Antibody Fv substitutions against a SWIM zinc finger family protein

The site on the SWIM zinc finger family protein of Lactiplantibacillus plantarum posed a problem of mixed chemistry. An acidic, aromatic N-terminal segment led into a helix bearing both positive and negative charges. An antibody Fv covering this surface had to supply polar partners for charged groups that would lose contact with water, while also fitting against nonpolar side chains. All structures and outcomes below were computed, so each change in binding is a prediction and not a measurement.

Target sequence: MDWEDYFPTAIAERGYDYYLQGYVTDLKRTKTQITAMVTGTQDYGVVIDLANGDFHGGACECPYANSHPYCKHMAAVLCQATAADKPASPGLFECGVGP

Starting Fv: VH: QVQLQQSGAEVMKPGASVKISCKGTGYTSTSLRLEWVKQRPGHGLERIGEIGVSVGETNYNEKFRGKATFTADKSSKTAYMQLSSLTSEDSAVYYCARRKIPPGIKVYWGQGTSVTVSS VL: DVLMTQTPLSLPVSLGDQASISCRSSQSLLDDDGNTYLEWYLQKPGQSPKLLIYKVSNRASGVPDRFSGSGSGTDFTLKISRVEAEDLGVYYCFQLWDITGTFGGGTKLEIK

The predicted pose of the binder on its target:
């Protein structure tokens, strides 16, 4: 699923850093949602909405999400969810998509 | 290979508008996010803003709000920047750039588009 | 937008010298994840800019270890331990802490 276009570059990069640091936990995926916890200075719940398996927005408990549709915690969850879809794919890559 | 190809040089009169393009190739994803950067002769780099090519989401640095307008065509992976109400201060080389994730490995730059505004 | 101030504007050196370039931001670039989103770029004459350093001190791919970055909060430094001819050009710091990232004014590294 392609999601990076929705996120400002600064936010996507922070999300990737969070994913790499192992801050995404308890990731669960259903047909309509991905849910996870993201740990940083505080723990935040994240919900990603899916439509036909594609990114369709979401929510996060962080203060930034009160005034912005896409935060770094959502990006981190999307990085982890899409990395799981390609677990044995080394080399150059973007989070959740090929080069 | 990832490549960013920009449109050719433009010579414009004050008060006119110009639209320049940046086409991305070599991506396997349909997702493409591009930044625009200005460089005046004898001046440094200035970030203008960015656009998500497939979704049209934008942000602009404050100095360029009202001066620059971004649009995109998803099917051709092409971004456009329009500069309005041109003055001599708009004479510059304009770059498009794409940051590779993971961060810190590579930033891909277009070749630059020269815009000259002459009275 | 965050203001980035570089000093000096021009830095004349002899080949083999150590060089040091300063960058100051109008506000802290430290994010709540403990990372600081400050980068350094080099633009050689007639070329597009090239990423040298990200997150203050991490060298980008292919960048020689004679380049090092340091600093925290609002004050940052790029050092070149032994300047080579290929290092000449204009250096820029760039903050990516704000979604509207900004460059510093540039420092020209040139031969005395």
């Amino acid at each position: 699923m392609d999601w990076e276009d929705y996120f400002p570059t600064a936010i996507a990069e922070r999300g990737y850093d969070y994913y790499l640091q192992g801050y995404v936990t308890d990731l669960k995926r259903t047909k309509t949602q991905i849910t996870a916890m993201v740990t940083g200075t505080q723990d935040y719940g994240v919900v990603i909405d899916l439509a036909n398996g594609d990114f369709h927005g979401g929510a996060c408990e962080c203060p930034y999400a009160n005034s912005h549709p896409y935060c770094k915690h959502m990006a981190a969850v999307l990085c982890q969810a899409t990395a799981a879809d390609k677990p044995a794919s080394p080399g150059l890559f973007e989070c959740g998509v090929g080069p | 290979q990832v490549q960013l190809q920009q449109s050719g040089a433009e010579v414009m009169k004050p008060g006119a508008s110009v639209k320049i393009s940046c086409k991305g190739t070599g991506y396997t994803s349909t997702s493409l996010r591009l930044e625009w950067v200005k460089q005046r002769p004898g001046h440094g780099l200035e970030r203008i803003g960015e656009i998500g090519v497939s979704v049209g989401e934008t942000n602009y640095n404050e100095k360029f709000r009202g001066k620059a307008t971004f649009t995109a065509d998803k099917s051709s992976k092409t971004a456009y920047m329009q500069l309005s109400s041109l003055t001599s201060e708009d004479s510059a080389v304009y770059y498009c750039a794409r940051r590779k994730i993971p961060p810190g490995i590579k930033v891909y730059w277009g070749q630059g588009t020269s815009v000259t505004v002459s009275s | 937008d965050v203001l980035m101030t570089q000093t000096p504007l021009s830095l004349p050196v002899s080949l083999g010298d150590q060089a040091s370039i300063s960058c100051r931001s109008s506000q802290s670039l430290l994010d709540d994840d403990g990372n600081t989103y400050l980068e350094w770029y080099l633009q050689k004459p007639g070329q597009s800019p090239k990423l040298l350093i990200y997150k203050v001190s991490n060298r980008a791919s292919g960048v020689p270890d004679r380049f090092s970055g340091s600093g925290s909060g609002t004050d940052f430094t790029l050092k070149i331990s032994r300047v080579e001819a290929e290092d000449l050009g204009v250096y820029y710091c760039f903050q990516l802490w704000d979604i509207t990232g900004t460059f510093g004014g540039g420092t020209k590294l040139e031969i005395k």

Binder residues carry the prefix H: (heavy chain) or L: (light chain), and target residues have none. Numbering is sequential along each chain and follows no antibody scheme. Each mutant was made from the running best, initially the starting Fv, and compared with it.

(1) H:Y27M, in CDR-H1, left predicted binding unchanged. The tyrosine had only grazed P99 at the target's C-terminus, and the methionine made no persistent contact. The ring apparently contributed little in this pose, and the starting Fv remained the running best.

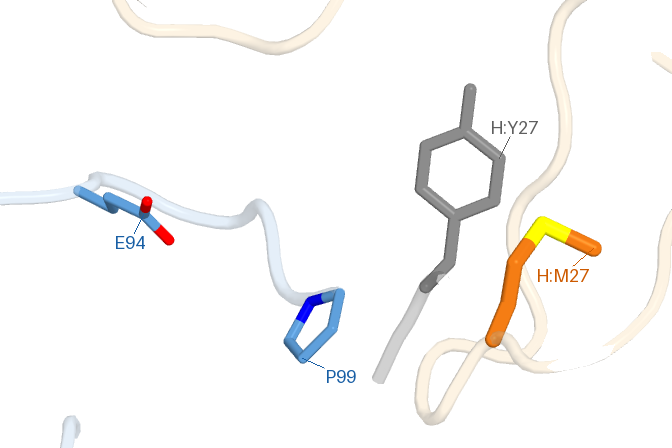
H:Y27M near target E94 and P99, with the old side chain in gray, the new one in orange and target residues in blue. Here and below, any dashes link polar atoms that lie close in one sampled model; only those that persist from model to model count as bonds in the text.

(2) With H:Y27R in CDR-H1 and H:S54G in CDR-H2, the mutant ranked about level with the running best and was not kept. The arginine brushed P99, as the tyrosine had. Glycine lost the serine's side-chain hydrogen bond to D5 but preserved the one from the backbone, suggesting that the main chain mattered more here than the hydroxyl.

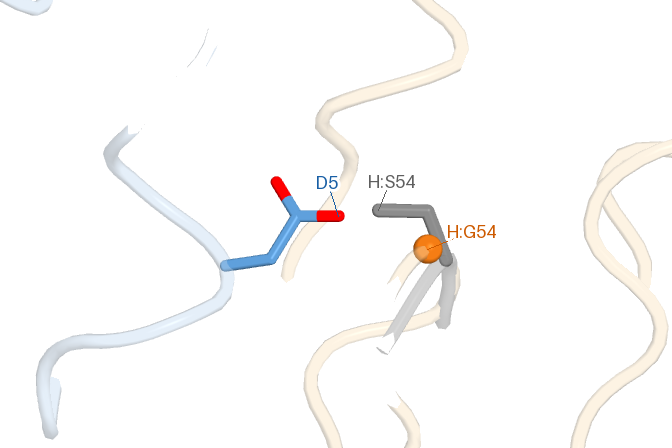
H:S54G beside target D5.

(3) Combining H:S31Q in CDR-H1 with H:E50P in CDR-H2 was predicted to diminish binding sharply, and both were discarded. H:S31 had rested against D2 and hydrogen-bonded to the side chain and backbone of D5, while H:E50 had bonded to both parts of T9. The mutant could not be placed reliably on the target. Glutamine may have been too long, and proline could not replace a carboxylate's hydrogen bonds, but the two effects were not separated.

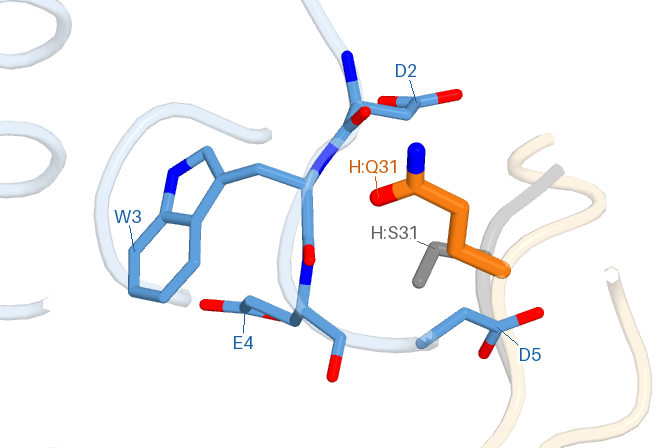
H:S31Q, overlaid on the earlier design's pose, with target D2, W3, E4 and D5.

(4) Predicted affinity held steady with H:S54H in CDR-H2, and the running best stayed the same. Histidine kept the backbone hydrogen bond to D5 and lay against that residue in place of the hydroxyl's bond. Together with the glycine in mutant 2, this pointed to a position that worked mainly through its backbone.

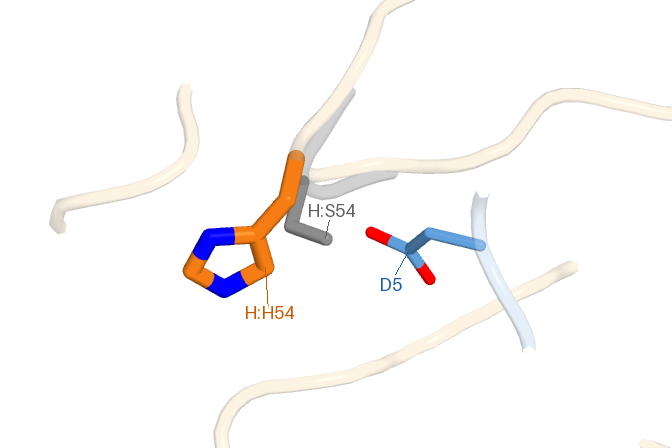
H:S54H next to target D5.

(5) The modelled interaction got stronger with H:R33M in CDR-H1 and H:R99K in CDR-H3. H:R33 had contacted F7 and hydrogen-bonded to the backbone of D5 and F7, whereas methionine simply lay against D5. H:K99 preserved the salt bridge to E13 and the contact with T9, and H:V53 gained a backbone hydrogen bond to D5. Removing a bulky charged group may have let CDR-H2 settle around D5, although neither substitution could be credited alone. This mutant became the running best.

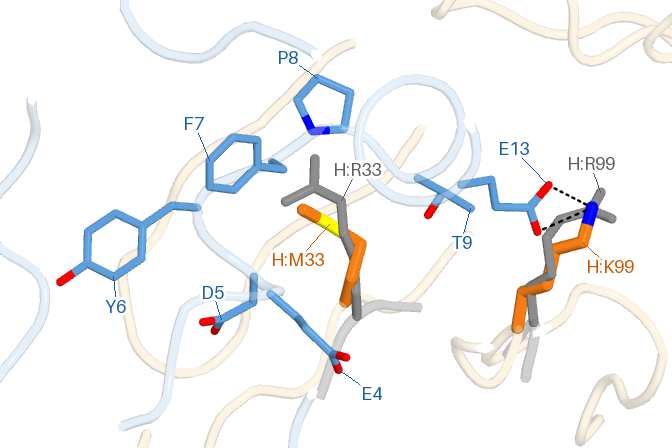
H:R33M and H:R99K with target D5, F7, T9, E13 and neighbouring residues.

(6) H:S31K in CDR-H1, together with H:V55P in CDR-H2, reduced predicted binding and was not carried forward. Lysine formed a salt bridge with D2 but gave up the serine's hydrogen bond to D5. Proline touched D5 and Y6 as valine had, yet the H:V53 backbone bond to D5 disappeared, as did a contact between H:S29 and V97. The new charge pair seemingly did not repay the disturbance around D5.

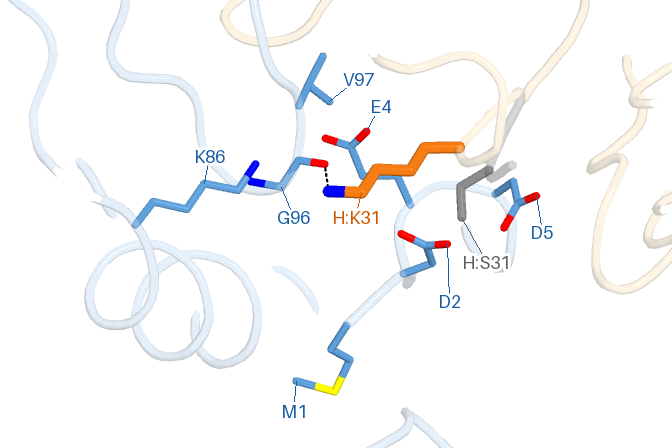
H:S31K among target residues including D2, E4 and D5.

(7) H:T28K in CDR-H1 made no appreciable difference to predicted affinity and was not adopted. Threonine had sat against P99, which lysine only skimmed, while H:V55 gained a backbone hydrogen bond to D5. The lysine formed no salt bridge, so its charge probably had little to offer there.

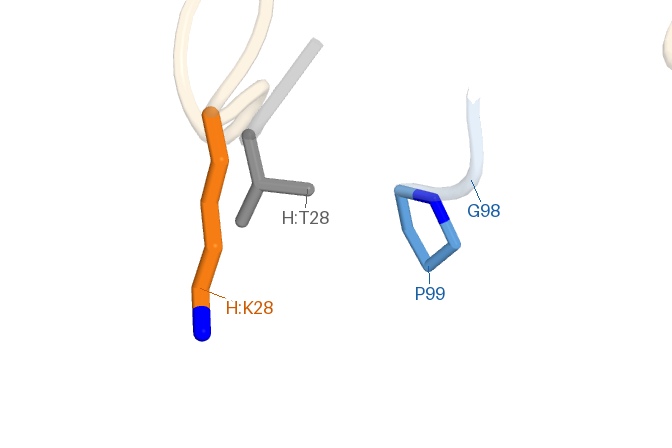
H:T28K near target G98 and P99.

(8) Predicted affinity decreased steeply for H:G52Y in CDR-H2 with L:N35H in CDR-L1, and the pair was dropped. H:G52 had been in marginal contact with D5, and L:N35 had hydrogen-bonded to D17. No dependable model of the complex emerged. A ring in place of glycine could have crowded the loop beside D5, though loss of the asparagine's bond could also have contributed.

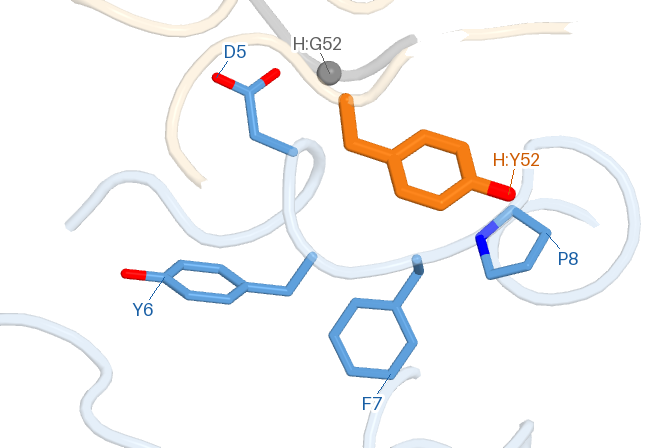
H:G52Y with target D5, Y6, F7 and P8.

(9) The CDR-H2 substitutions H:E50R and H:G52A ranked far lower than the running best, which was retained. The mutant's position on the target was uncertain. Arginine replaced the acceptor that had bonded to T9 with a longer donor of opposite charge, and alanine added a methyl group near D5. Either could have disrupted the fit.

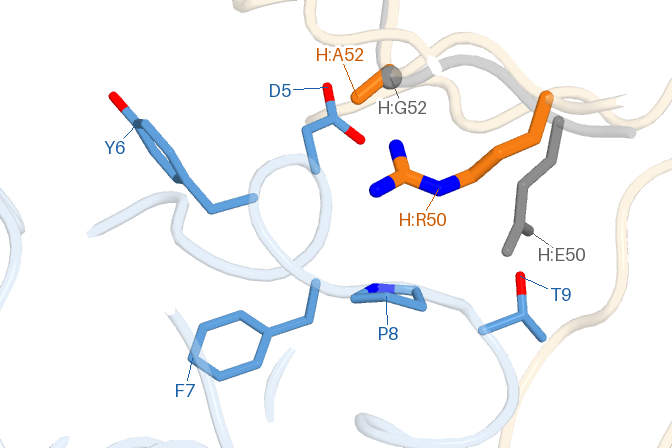
H:E50R and H:G52A alongside target D5 through T9.

(10) For H:P102Y in CDR-H3, predicted binding was essentially unchanged, so proline stayed. Tyrosine kept the contact with Y16, reached G91 and E94, and hydrogen-bonded to the G91 backbone. However, H:R98 lost its salt bridge with E4, which may have offset the wider contact.

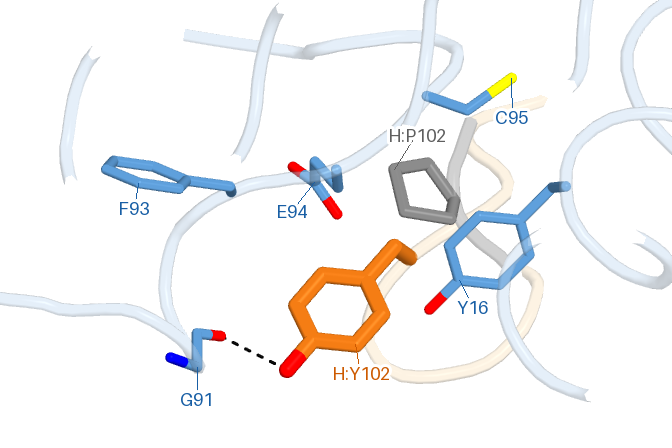
H:P102Y with target Y16, G91, E94 and nearby residues.

(11) Pairing H:N59Y in CDR-H2 with L:K55N in CDR-L2 neither strengthened nor weakened the modelled interaction, and neither was kept. Where asparagine had scarcely reached P8, tyrosine lay against F7 and P8 and bonded to the Y6 backbone. L:L96 also gained contact with T9. Against this, L:N55 gave up the lysine's salt bridge to D17, and the links from H:S29 to V97, H:V53 to D5 and H:R98 to E4 were lost. Gains and losses may have cancelled.

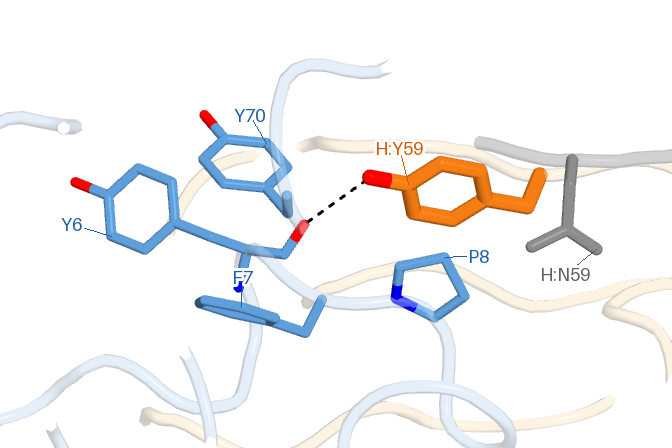
H:N59Y with target Y6, F7, P8 and Y70.

(12) The modelled interaction got weaker with H:L32E and H:M33I in CDR-H1, leaving the running best in place. Glutamate, like leucine, made only slight contact with D5. Isoleucine kept the methionine's contact with D5 and added L92, and H:V55 gained a backbone bond to D5, but H:S29 parted from V97 and H:R98 from E4. An extra carboxylate near this acidic segment was a plausible cost, though it was not tested alone.

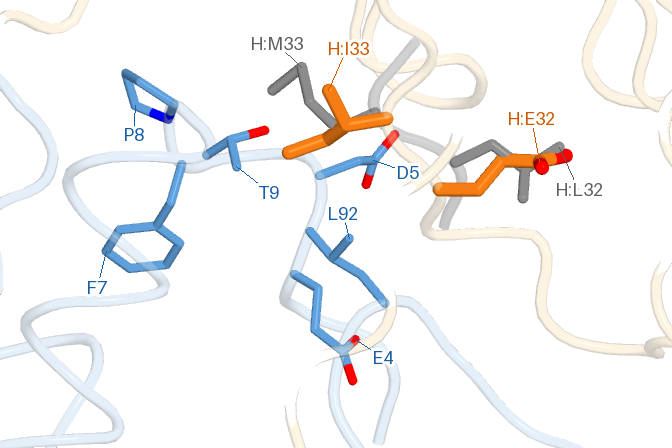
H:L32E and H:M33I near target E4, D5, F7 and L92.

(13) L:D32L with L:D33K, both in CDR-L1, caused a large fall in predicted affinity and was set aside. L:D32 had hydrogen-bonded to Y18 and formed a salt bridge with K72, while L:D33 had touched Y18 close to the like-charged D17. Lysine might have been expected to relieve that repulsion, but no trustworthy pose was obtained. Added bulk or the strong shift in charge near R14 and K72 may have been responsible.

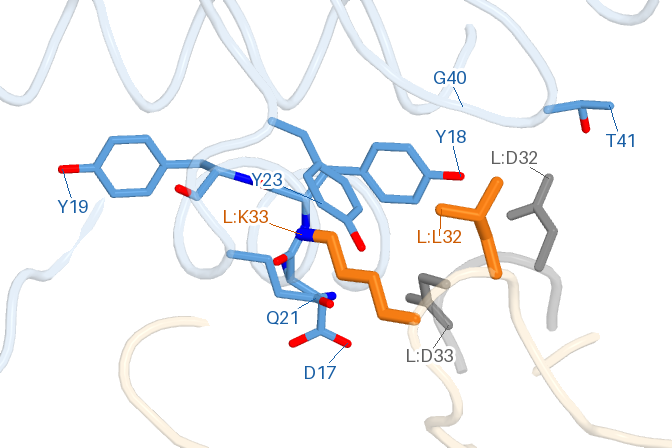
L:D32L and L:D33K, overlaid on the earlier design's pose, near target D17, Y18, Q21 and T41.

(14) H:G52Y in CDR-H2, this time with L:D31S in CDR-L1, greatly reduced predicted binding and was not retained. Serine removed the charge with which L:D31 had bridged to R14 and K72, and tyrosine again added bulk beside D5. The binding geometry could not be established. A similar result with different partners cast suspicion on H:G52Y without clearing L:D31S.

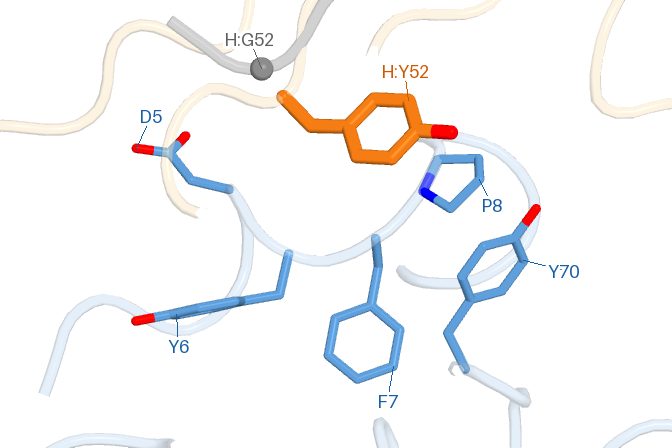
H:G52Y beside target D5, Y6, F7, P8 and Y70.

(15) H:V55T in CDR-H2 was predicted to boost binding. Threonine preserved the valine's contacts with D5 and Y6, while hydrogen-bonding to D5 through its backbone and to the D5 backbone through its side chain. The two amino acids are nearly the same shape, so the hydroxyl probably satisfied a polar group without spoiling the fit. This mutant became the running best.

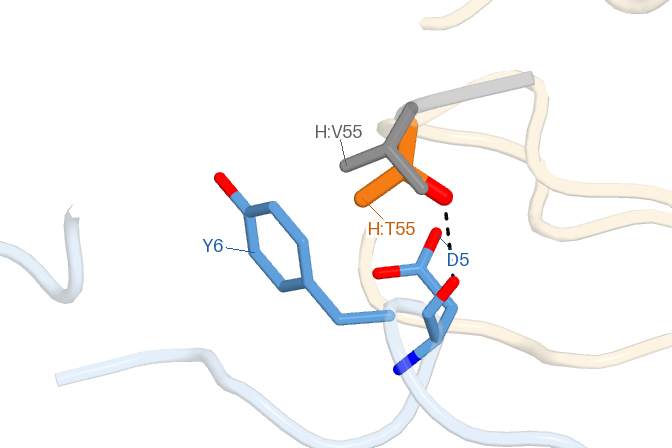
H:V55T with target D5 and Y6.

(16) Predicted affinity increased with H:G104E in CDR-H3 and L:L96R in CDR-L3. Neither glycine nor glutamate at H:104 made lasting contact with the target. L:R96 kept the leucine's contact with A10 and added T9, but lost the backbone hydrogen bond to R14. Elsewhere, H:Y27 and H:L32 met V97, H:R98 bonded to the P99 backbone, and H:I101 left E13. The local contacts did not clearly explain the gain, which may have come from better engagement of the target's C-terminal tail. Both substitutions entered the running best.

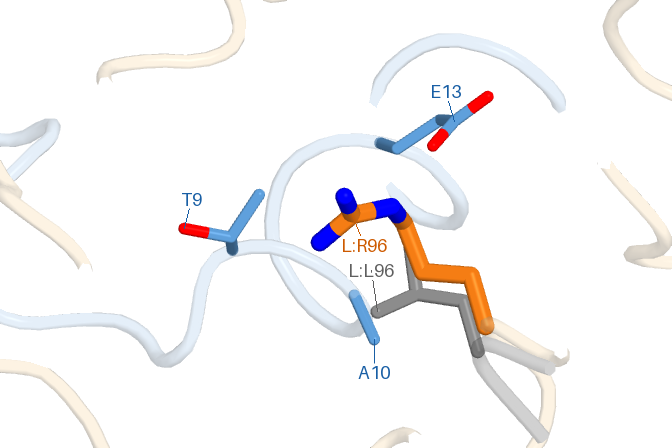
L:L96R near target T9, A10 and E13.

(17) The mutant carrying H:G52K in CDR-H2 and H:I101L in CDR-H3 ranked much lower and was discarded. H:G52 had lain at the edge of D5, and H:I101 had nestled against W3, E4 and A12. The new complex was too uncertain for contacts to be assigned. Leucine's different branching could have mattered, but the result matched every other replacement of H:G52, even though lysine offered a charge complementary to D5.

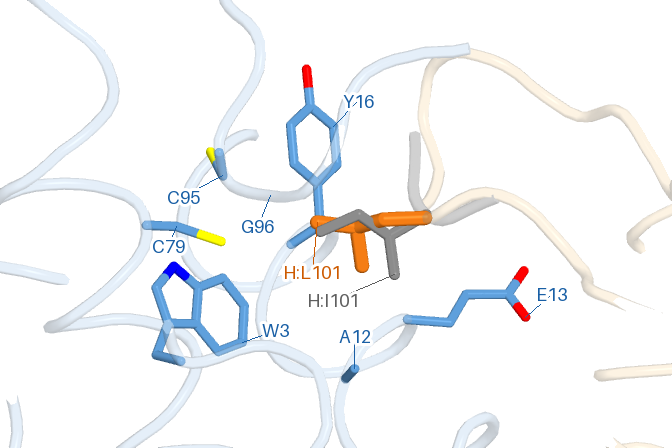
H:I101L, overlaid on the earlier design's pose, with target W3, A12, E13 and Y16.

(18) L:D32G in CDR-L1 and L:I99V in CDR-L3 left predicted affinity about the same and were not adopted. Glycine lost the hydrogen bond to Y18 and the salt bridge to K72, and only brushed T41. Valine maintained contact with P8 and I11, while L:Y37 lost contact with E13. The L:D32 interactions thus appeared dispensable, making their loss an unlikely sole cause of the result in mutant 13.

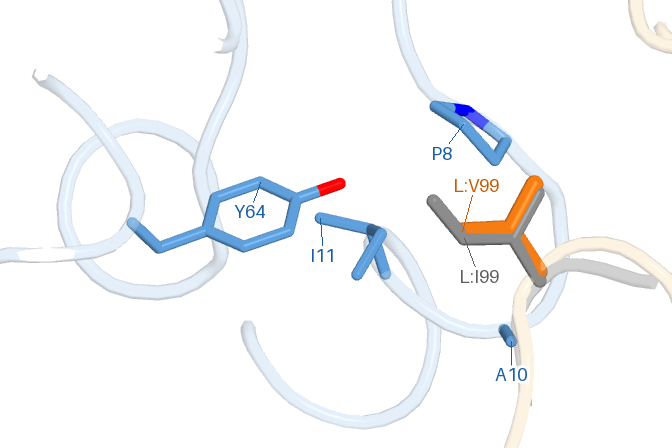
L:I99V with target P8, A10, I11 and Y64.

The best design overall was mutant 16, which carried H:R33M, H:V55T, H:R99K, H:G104E and L:L96R. It ranked far higher than the starting Fv, and its interface was modelled with confidence.

Final Fv: VH: QVQLQQSGAEVMKPGASVKISCKGTGYTSTSLMLEWVKQRPGHGLERIGEIGVSTGETNYNEKFRGKATFTADKSSKTAYMQLSSLTSEDSAVYYCARKKIPPEIKVYWGQGTSVTVSS VL: DVLMTQTPLSLPVSLGDQASISCRSSQSLLDDDGNTYLEWYLQKPGQSPKLLIYKVSNRASGVPDRFSGSGSGTDFTLKISRVEAEDLGVYYCFQRWDITGTFGGGTKLEIK

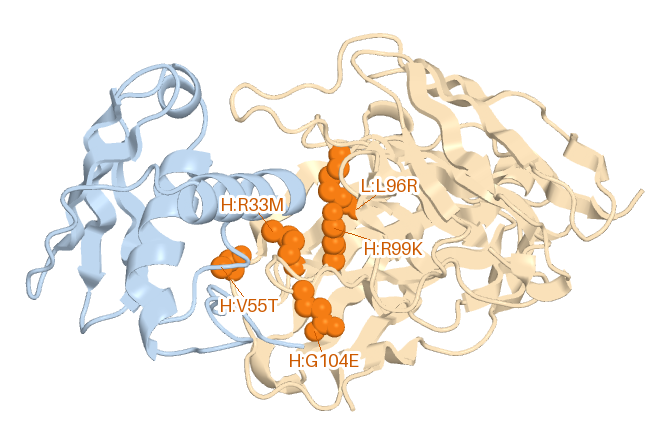
The whole final complex, with the target in pale blue, the binder in pale orange and side chains that differ from the start as orange spheres.

Overall, the predictions favored compact hydrogen-bonding groups around D5: serine at H:31, backbone contacts from H:53 to H:55, and threonine at H:55, the only substitution that improved predicted binding on its own. Along the helix, the favored design offered a carboxylate to T9 (H:E50), positive charges to E13 (H:K99) and D17 (L:K55), and a negative charge to R14 and K72 (L:D31). Nonpolar contact came from H:I101 at W3 and A12, the CDR-H3 prolines at Y16, and isoleucine or valine at L:99 against P8 and I11. H:R98 linked E4 to the C-terminal tail. Methionine at H:33 with lysine at H:99, and glutamate at H:104 with arginine at L:96, were supported only as pairs. H:27, H:28, H:54 and H:102 tolerated the replacements tried.

The predictions disfavored any side chain at H:52, replacement of H:E50, longer residues at H:31, an acid at H:32, proline at H:55, and exchanging the L:32 and L:33 aspartates for leucine and lysine. Each of these warnings came from double mutants, so individual blame remained an inference. The models chiefly favored well-fitted polar partners for D5 and T9, and an added salt bridge or aromatic contact brought no predicted gain when existing contacts were lost along with it.